# Substitutions in an antibody Fv against pyocin activator protein PrtN

Target, PrtN from Gammaproteobacteria: MGAAKKIDDPVDISFLLMLKYKKPVVALEDLLPDYLPHLTLDQANKRANKCSLPFPAFKSDGVKSPFYVNLSDVVLWLQSEQEKAKKDWVAMHG

Starting Fv: VH: QVQLKESGPGLVQPSQTLSLTCTVSGFSLKYYDVNWVRQATGRGLEWMGGVSSLGFTHYNSALKSRLTITRDTSKSQVFLKMHSLQSEDTATYYCARPDSKFGPGSMIMDAWGQGTTVTVSS VL: DIQMTQSPASLSASLGETVTIECRASEDIGDFLAWYQQKPGKSPQLLIYNAANLFTGVPSRFSGSGSGTQYSLKINSLQSEDVASYFCQHDLVLPLTFGGGTKLELK

Predicted starting complex, target first:
């Protein structure tokens, strides 16, 4: 049956992201529809170039390379947003 | 309630190092960014830098050579150290919290400390 | 760096008047713009986010508009508690930069 991770964690963000993107490093452009839908690609590239995204981005070869993101950094960011949302929910109902 | 409070010396001498502390309550530094912004009379507001919820630091390039921002998440504190103070560093110093509720990756600050005034005298 | 130019630098108006403060960015900032109010002796407080959205608790007499490089803050029916300095700020990229401010006074 499935891995022990499914028993202990009702949502495994890293597993779900790997199902969608199928690799540990993904193009910034591919993340935008899901996670930064308010940014155009040009705006996202400007933020990447000025270290202004919520996660690090890098170029793999030369100035003309598109930006890439480690999926692990996206996971960390999403976990932080999830914990923020939980805390706001508890404060509202506590 | 969400609160930020700056503390540090009010008067420092030129060439000395400024050390400021931002103590936060009502939210966790593990999940929120904190920025430092200063306001000199007649110069307006200047973003100095900040530390992200993931621990990444960012600095205004004009200040980067003499500015260090750190944090202690267990103490709910963010620190600013700035070396080689000069008279143009006289300002009120604020810490402020950007929040993603205005959109993912938003850098709009919805909570500000009361500010601490630092005077650099000769 | 993106430069924010704010006008006027100071403004005198009477109670009940409508005032408009302008903010111009040196490049297209895509509605990544906030307005802050700073009352005398106090820290800045958020008024408007994403160019046109009122922050929680801000009176409806405040409104923001604009796009691209040109943005405005409008105060309808000026009240005495609106005496403050007003700042625009872009949040497209780091460094964050602010307009020079507009000091609003009563006549």
């Amino acid at each position: 049956m499935g891995a022990a991770k499914k028993i202990d964690d009702p949502v495994d963000i890293s597993f779900l992201l790997m199902l969608k993107y199928k690799k540990p490093v993904v193009a910034l452009e591919d993340l935008l529809p899901d996670y930064l839908p308010h940014l155009t690609l040009d705006q996202a590239n400007k933020r990447a170039n000025k270290c202004s995204l919520p996660f690090p981005a890098f170029k793999s070869d030369g100035v003309k390379s598109p930006f890439y993101v480690n999926l692990s950094d996206v996971v960390l960011w999403l976990q932080s947003e999830q914990e923020k949302a939980k805390k706001d929910w508890v404060a509202m109902h506590g | 309630q969400v609160q930020l409070k700056e503390s540090g010396p009010g008067l420092v001498q030129p060439s000395q190092t400024l050390s400021l502390t931002c103590t936060v309550s009502g939210f966790s530094l593990k999940y929120y960014d904190v920025n430092w912004v200063r306001q000199a009379t007649g110069r307006g507001l200047e973003w100095m830098g900040g530390v992200s919820s993931l621990g990444f630091t960012h600095y205004n390039s004009a200040l980067k050579s003499r500015l260090t921002i750190t944090r202690d998440t267990s103490k709910s504190q963010v620190f600013l150290k700035m070396h080689s103070l000069q008279s143009e560093d006289t300002a009120t110093y604020y810490c402020a919290r950007p929040d993603s509720k205005f959109g993912p990756g938003s850098m709009i600050m919805d909570a500000w400390g009361q500010g601490t005034t630092v005077t650099v005298s000769s | 760096d993106i430069q924010m130019t704010q006008s006027p630098a100071s403004l005198s108006a009477s109670l009940g008047e409508t005032v408009t403060i302008e903010c111009r960015a040196s490049e297209d900032i895509g509605d990544f713009l906030a307005w802050y109010q700073q009352k005398p002796g106090k820290s800045p407080q958020l008024l408007i986010y994403n160019a046109a959205n009122l922050f929680t608790g801000v009176p409806s007499r405040f409104s923001g508009s604009g796009s691209g490089t040109q943005y405005s803050l409008k105060i309808n029916s000026l009240q005495s508690e609106d005496v403050a300095s007003y700042f625009c700020q872009h949040d497209l990229v780091l460094p964050l930069t602010f307009g020079g401010g507009t000091k609003l006074e009563l006549k």

The site is largely helical. VH faces the target's L76, W77 and S80 to K84, while VL faces Q43, K46, R47 and K50. Both chains reach loop residues around H38 and S52. Numbering is sequential along each chain; binder residues carry VH or VL, and residues without a prefix belong to the target.

Every structure and outcome here comes from a prediction model, and none from an assay. Each design is built on and compared with the baseline, the best design so far.

## VH L54Y, VL L92H and VL L94K

VH L54 packs against L76. VL L92 touches Q43 and VL L94 touches S52, and their backbones hydrogen-bond to R47 and S52, respectively.

Predicted affinity is lower, so the starting Fv remains the baseline. VH Y54 adds P56 and a bond to the D73 backbone, VL H92 keeps the leucine's contacts, and VL K94 adds a bond to the C51 backbone. Losses elsewhere may outweigh these gains: the VH D99 salt bridge to K84 and the VH G105 backbone bond to R47.

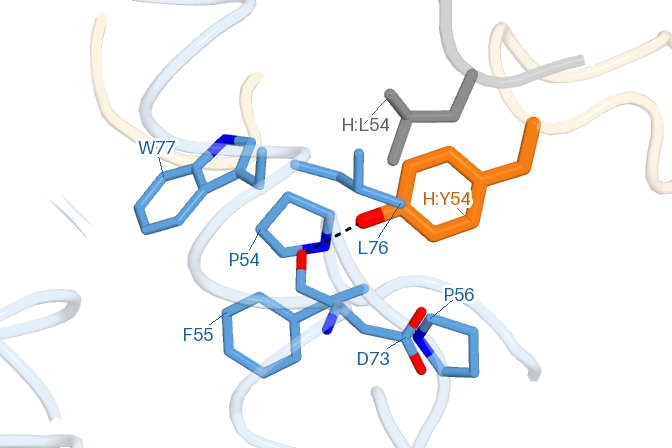
VH L54Y near P56, D73 and L76, with the old side chain gray, the new one orange and target residues blue. Here and below, any dashes link polar atoms that lie close in one sampled model; the text counts only contacts that most of the models share.

## VH M107F, VL F32S and VL L92S

VH M107 rests on S52, VL F32 on H38 and L39, and VL L92 on Q43.

The design ranks far worse and is dropped. The model cannot place it reliably, so its contacts are unknown. Two small serines plausibly remove too much VL packing surface, though the phenylalanine could also contribute.

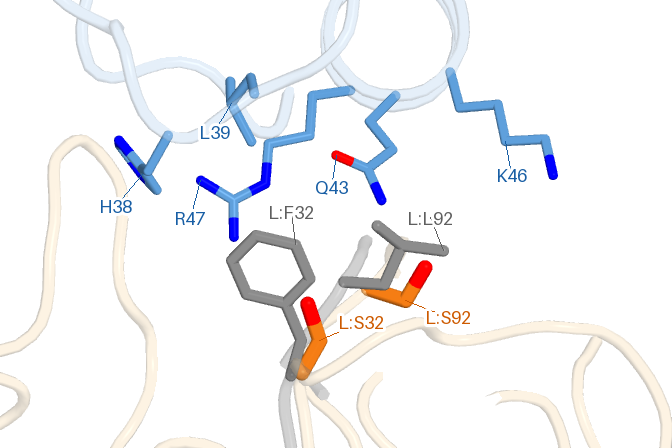
VL L92S and VL F32S overlaid on the baseline pose, near H38, L39, Q43 and R47.

## VH Y32D, VH G103Y and VH P104K

VH Y32 lies against K84, and VH G103 grazes H38. VH P104 packs on H38 and W77 and bonds to H38 through its backbone.

The combination is predicted to be neutral and is not kept. VH D32 forms a salt bridge with K84, and VH Y103 packs on H38 and bonds to R47. VH K104 keeps W77 and pairs with E81, but loses H38. The new polar contacts may only repay lost packing and the cost of shedding water.

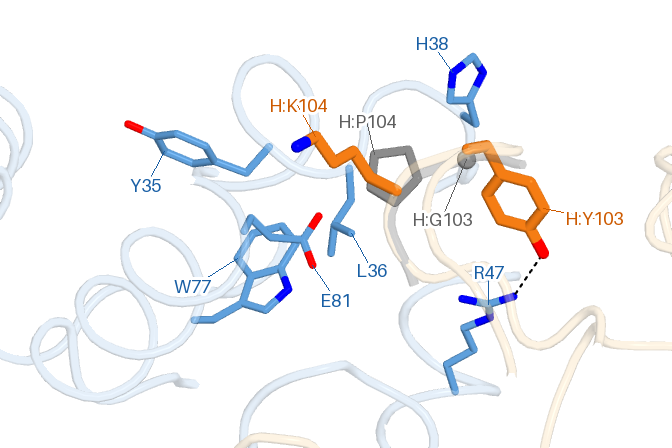
VH P104K and VH G103Y near H38, R47, W77 and E81.

## VH Y32W and VL L94F

VH Y32 contacts K84, while VL L94 packs on S52 and makes a backbone bond to it.

Predicted affinity is higher, and both substitutions enter the baseline. VH W32 stays on K84, and VL F94 extends its packing to C51 with the backbone bond intact. Broader rings probably cover the lysine's aliphatic stem and the target loop better, even though the VH D99 salt bridge disappears. Neither substitution is tested alone.

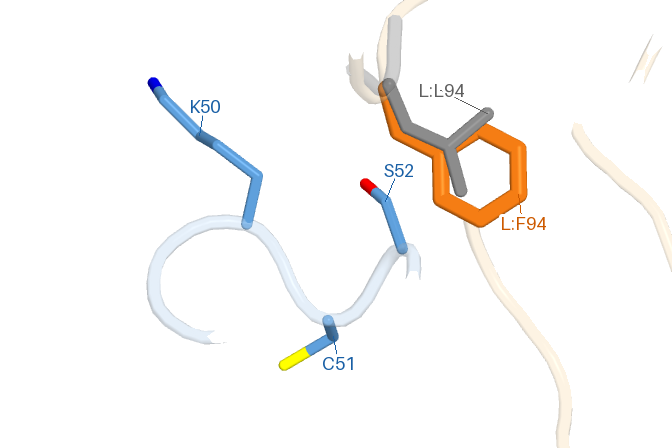
VL L94F beside K50, C51 and S52.

## VH S53G, VH M107Y and VL L92F

In this baseline, VH S53 only brushes S80, and VH M107 makes slight contact with R47 and S52. VL L92 packs on Q43, its backbone bonded to R47.

This design ranks better, and all three substitutions carry forward. VL F92 spreads across Q43, K46 and R47, whose long side chains offer nonpolar surface to a ring. VH Y107 packs on S52 and bonds to its backbone, while VH G53 has no stable contact. The two aromatics likely outweigh the loss of a salt bridge between VL E27 and K46.

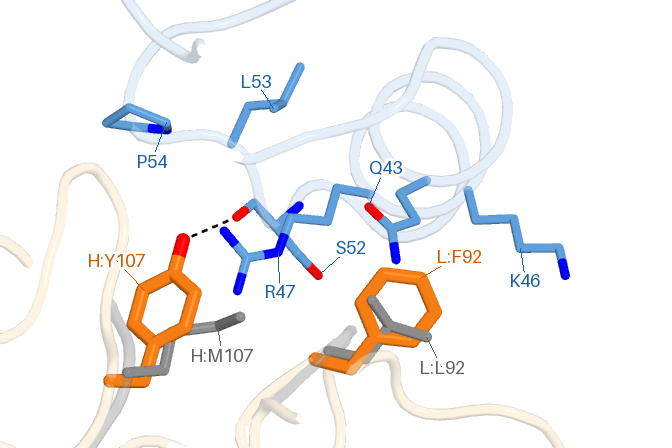
VL L92F and VH M107Y near Q43, K46, R47 and S52.

## VH W32Y, VH S100D and VL F94R

VH W32 now covers K84 and K87, VH S100 hydrogen-bonds to E81 and K84, and VL F94 packs on C51 and S52.

The result is a much poorer predicted binder, and the baseline stands. VH Y32 reaches only K84. VH D100 pairs with K84 but sits close to the like-charged E81, and VL R94 trades packing for a bond to the C51 backbone. Repulsion and thinner packing may both matter, and VH F56, G105 and Y107 also lose contacts.

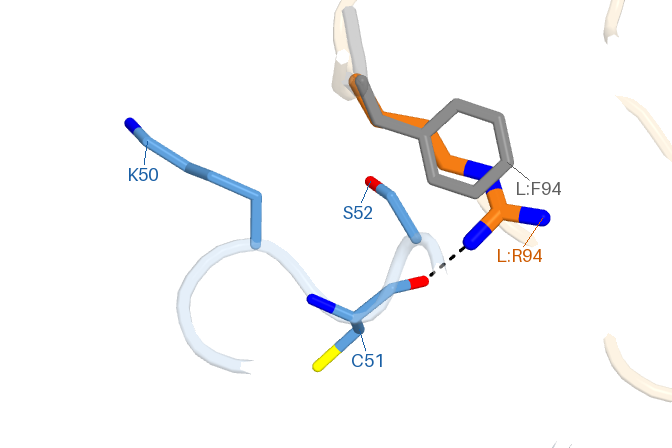
VL F94R beside K50, C51 and S52.

## VH L54F, VH F56L and VH Y107S

VH L54 sits on L76 and W77, and VH F56 on P56. VH Y107 packs on S52 and bonds to its backbone.

Predicted affinity is far lower, and nothing is kept. VH F54 adds S80, but VH L56 and VH S107 both lose steady contact, and the VH G105 bond to R47 goes too. The shorter side chains apparently cannot span the gaps that the rings filled.

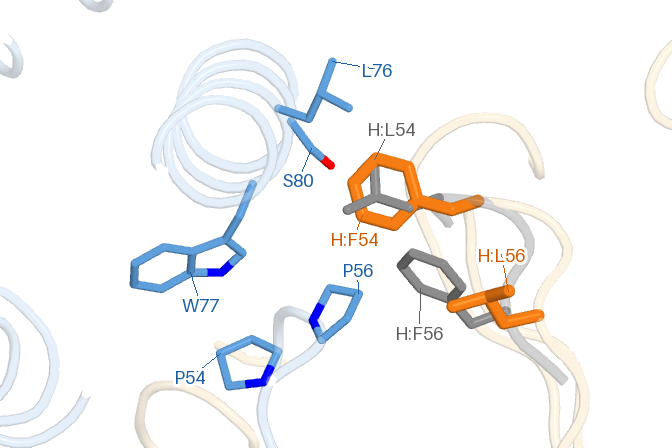
VH L54F and VH F56L near P56, L76, W77 and S80.

## VH P104W and VH G105Q

VH P104 touches H38 and W77. The backbones of VH P104 and VH G105 bond to H38 and R47, respectively.

The pair is predicted to be deleterious and is discarded. VH W104 packs on Y35, W77 and L78, while VH Q105 bonds to R47 and the S52 backbone and reaches L53 and P54. Both original backbone bonds are gone, however, suggesting that proline and glycine support a CDR-H3 shape that added bulk disturbs.

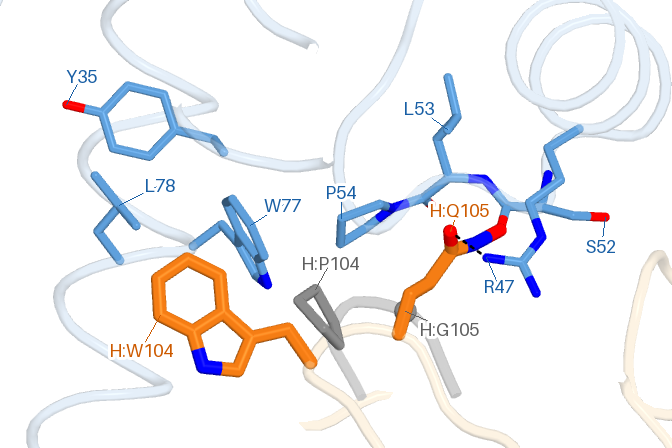
VH P104W and VH G105Q near Y35, R47, S52 and W77.

## VH W32Y, VH G53K and VH F56N

VH W32 packs on K84 and K87, VH G53 has no lasting contact, and VH F56 lies on P56.

The design ranks worse, leaving the baseline unchanged. VH K53 bonds to S80 and pairs with E81, and the VH D99 salt bridge returns. But VH Y32 misses K87, VH N56 leaves P56, and VH S100 loses its bond to K84. The new charge pairs seem not to compensate.

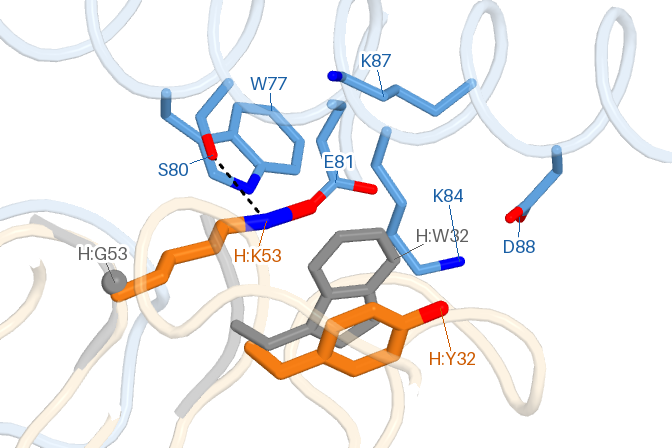
VH W32Y and VH G53K near S80, E81, K84 and K87.

## VH S100K and VL F94P

VH S100 bonds to both E81 and K84. VL F94 covers C51 and S52, with a backbone bond to the latter.

These substitutions are predicted to be strongly deleterious and are set aside. No dependable pose emerges. Lysine might crowd or repel K84, and proline lacks both the aromatic ring and a backbone NH, but their effects cannot be separated.

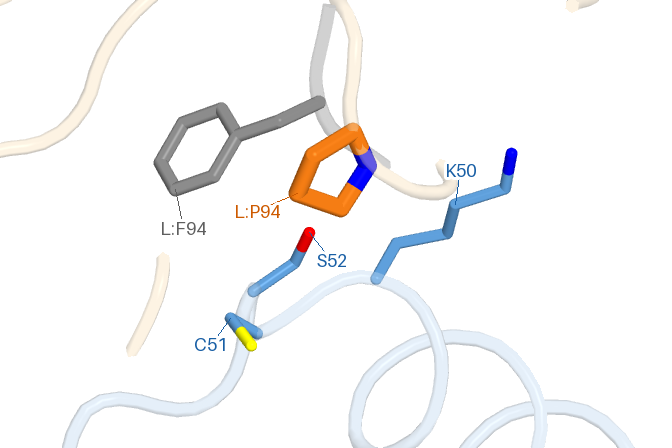
VL F94P overlaid on the baseline pose, beside K50, C51 and S52.

## VH Y31G, VH G105D and VL D91Y

VH Y31 lies along S80, E83, K84 and K87. VH G105 and VL D91 each bond to R47 through the backbone.

This is a poorer predicted binder, so the baseline holds. VH G31 makes just a backbone bond to K84, and VL Y91 retains the R47 bond. VH D105 pairs with R47, bonds to H38 and touches P54, while VH P104 loses H38 and VH S100 loses E81. Removing the VH Y31 ring and unsettling CDR-H3 are both plausible costs.

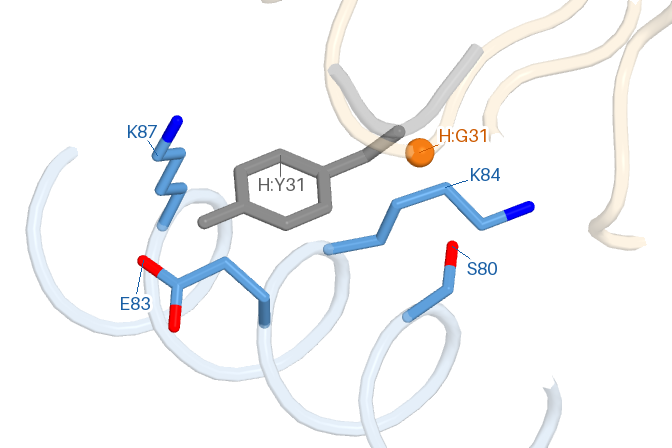
VH Y31G beside S80, E83, K84 and K87.

## VH Y31H, VL F32I and VL F92L

VH Y31 covers the helix face from S80 to K87. VL F32 packs on H38, L39 and R47, and VL F92 on Q43, K46 and R47.

Predicted affinity is much lower, and the design is dropped. VH H31 keeps only E83 and K84, VL I32 skims L39 and R47, and the packing of VL L92 shrinks to Q43. Salt bridges appear from VL E27 to K46 and VL D91 to R47, but apparently cannot replace the large rings.

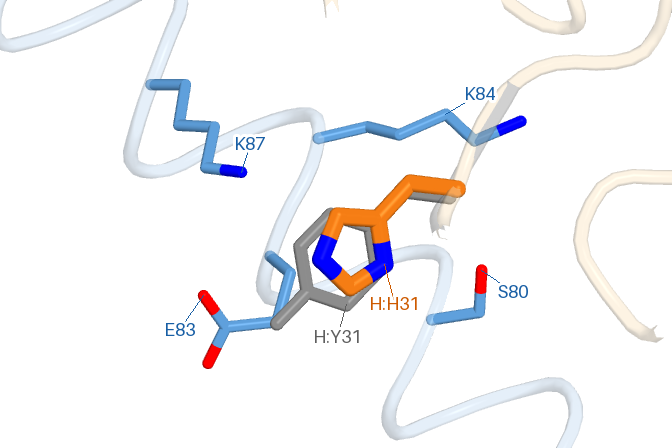
VH Y31H beside S80, E83, K84 and K87.

## VH H58W and VL F92T

VH H58 packs on C51 and bonds to its backbone. VL F92 lies across Q43, K46 and R47.

The design ranks far worse and is not carried forward. VH W58 hardly reaches C51, and VL T92 retains only its backbone bond to R47. Tryptophan may fit poorly where histidine bonded, while threonine is probably too short to cover the helix. The VH G105 bond to R47 is also lost.

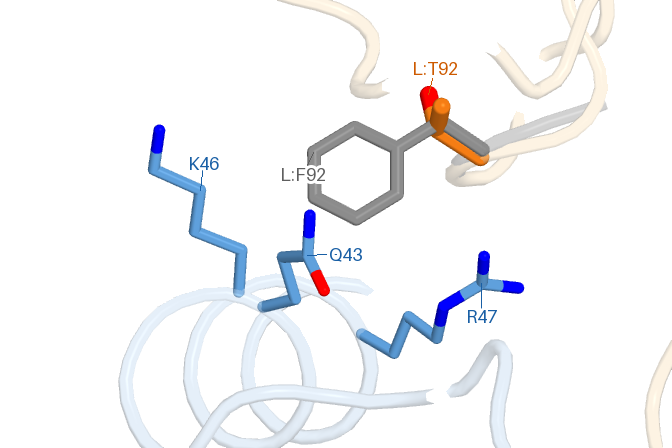
VL F92T beside Q43, K46 and R47.

## VL F92R and VL F94I

These two phenylalanines pack on Q43, K46 and R47, and on C51 and S52, respectively.

A far poorer predicted binder results, and the baseline stays. The pose is too uncertain to assign contacts. Arginine would bring positive charge toward K46 and R47, and isoleucine lacks a flat ring; either could be responsible.

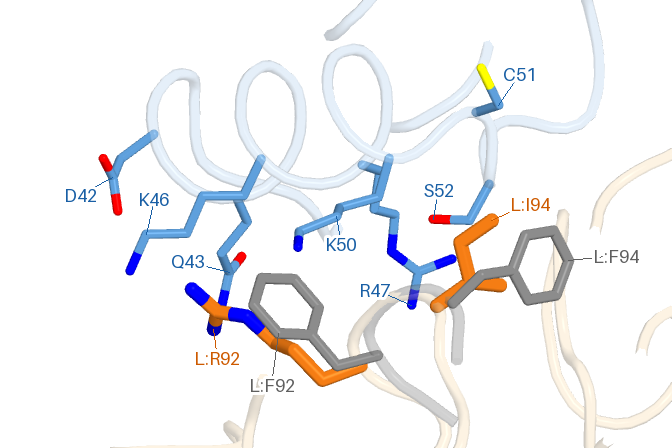
VL F92R and VL F94I overlaid on the baseline pose, near K46, R47, C51 and S52.

## VH F56Y, VH T57K and VH P98D

VH F56 packs on P56, whereas VH T57 and VH P98 have no steady target contact.

The combination is predicted to be beneficial and becomes the baseline. VH Y56 stays on P56, and neither VH K57 nor VH D98 engages the target. Elsewhere, VH D99 regains its K84 salt bridge and VL V93 packs on S52. An indirect effect on loop shape is possible, but the substituted residues' own contacts do not explain the gain.

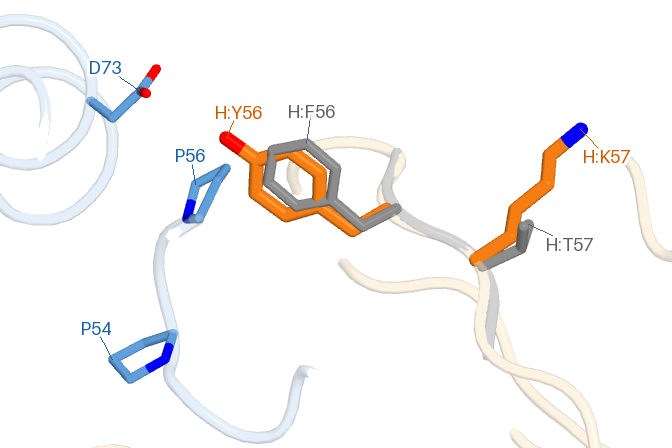
VH F56Y and VH T57K near P54, P56 and D73.

## The final design and what PrtN favors

Best design: VH: QVQLKESGPGLVQPSQTLSLTCTVSGFSLKYWDVNWVRQATGRGLEWMGGVSGLGYKHYNSALKSRLTITRDTSKSQVFLKMHSLQSEDTATYYCARDDSKFGPGSYIMDAWGQGTTVTVSS VL: DIQMTQSPASLSASLGETVTIECRASEDIGDFLAWYQQKPGKSPQLLIYNAANLFTGVPSRFSGSGSGTQYSLKINSLQSEDVASYFCQHDFVFPLTFGGGTKLELK

It carries VH Y32W, S53G, F56Y, T57K, P98D and M107Y, with VL L92F and L94F. It ranks far better than the start, and its predicted interface is confident.

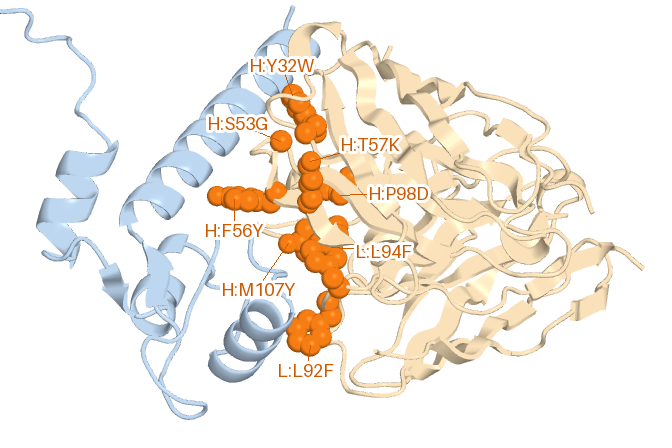
The final complex, with the target pale blue, the binder pale orange and side chains that differ from the start as orange spheres.

Because substitutions come in groups, individual preferences are inferences. The predictions favor broad aromatic side chains over this charged surface: VH Y31 and W32 along S80 to K87, VL F92 across Q43, K46 and R47, VL F32 on H38 and L39, and VL F94 on C51 and S52. They also favor a ring at VH 56 against P56, and tyrosine at VH 107, where a hydroxyl can reach the S52 backbone.

Elsewhere, the modelled fit favors more compact residues: VH L54 on L76 and W77, VH H58 at C51, and a neutral VH S100 between the opposite charges of E81 and K84. VH P104 and G105 preserve backbone bonds to H38 and R47.

The predictions argue against shrinking the interface rings, loading VH 104 and 105 with bulk, or placing positive charge at VL 92 or 94. An added salt bridge is no dependable substitute for lost packing.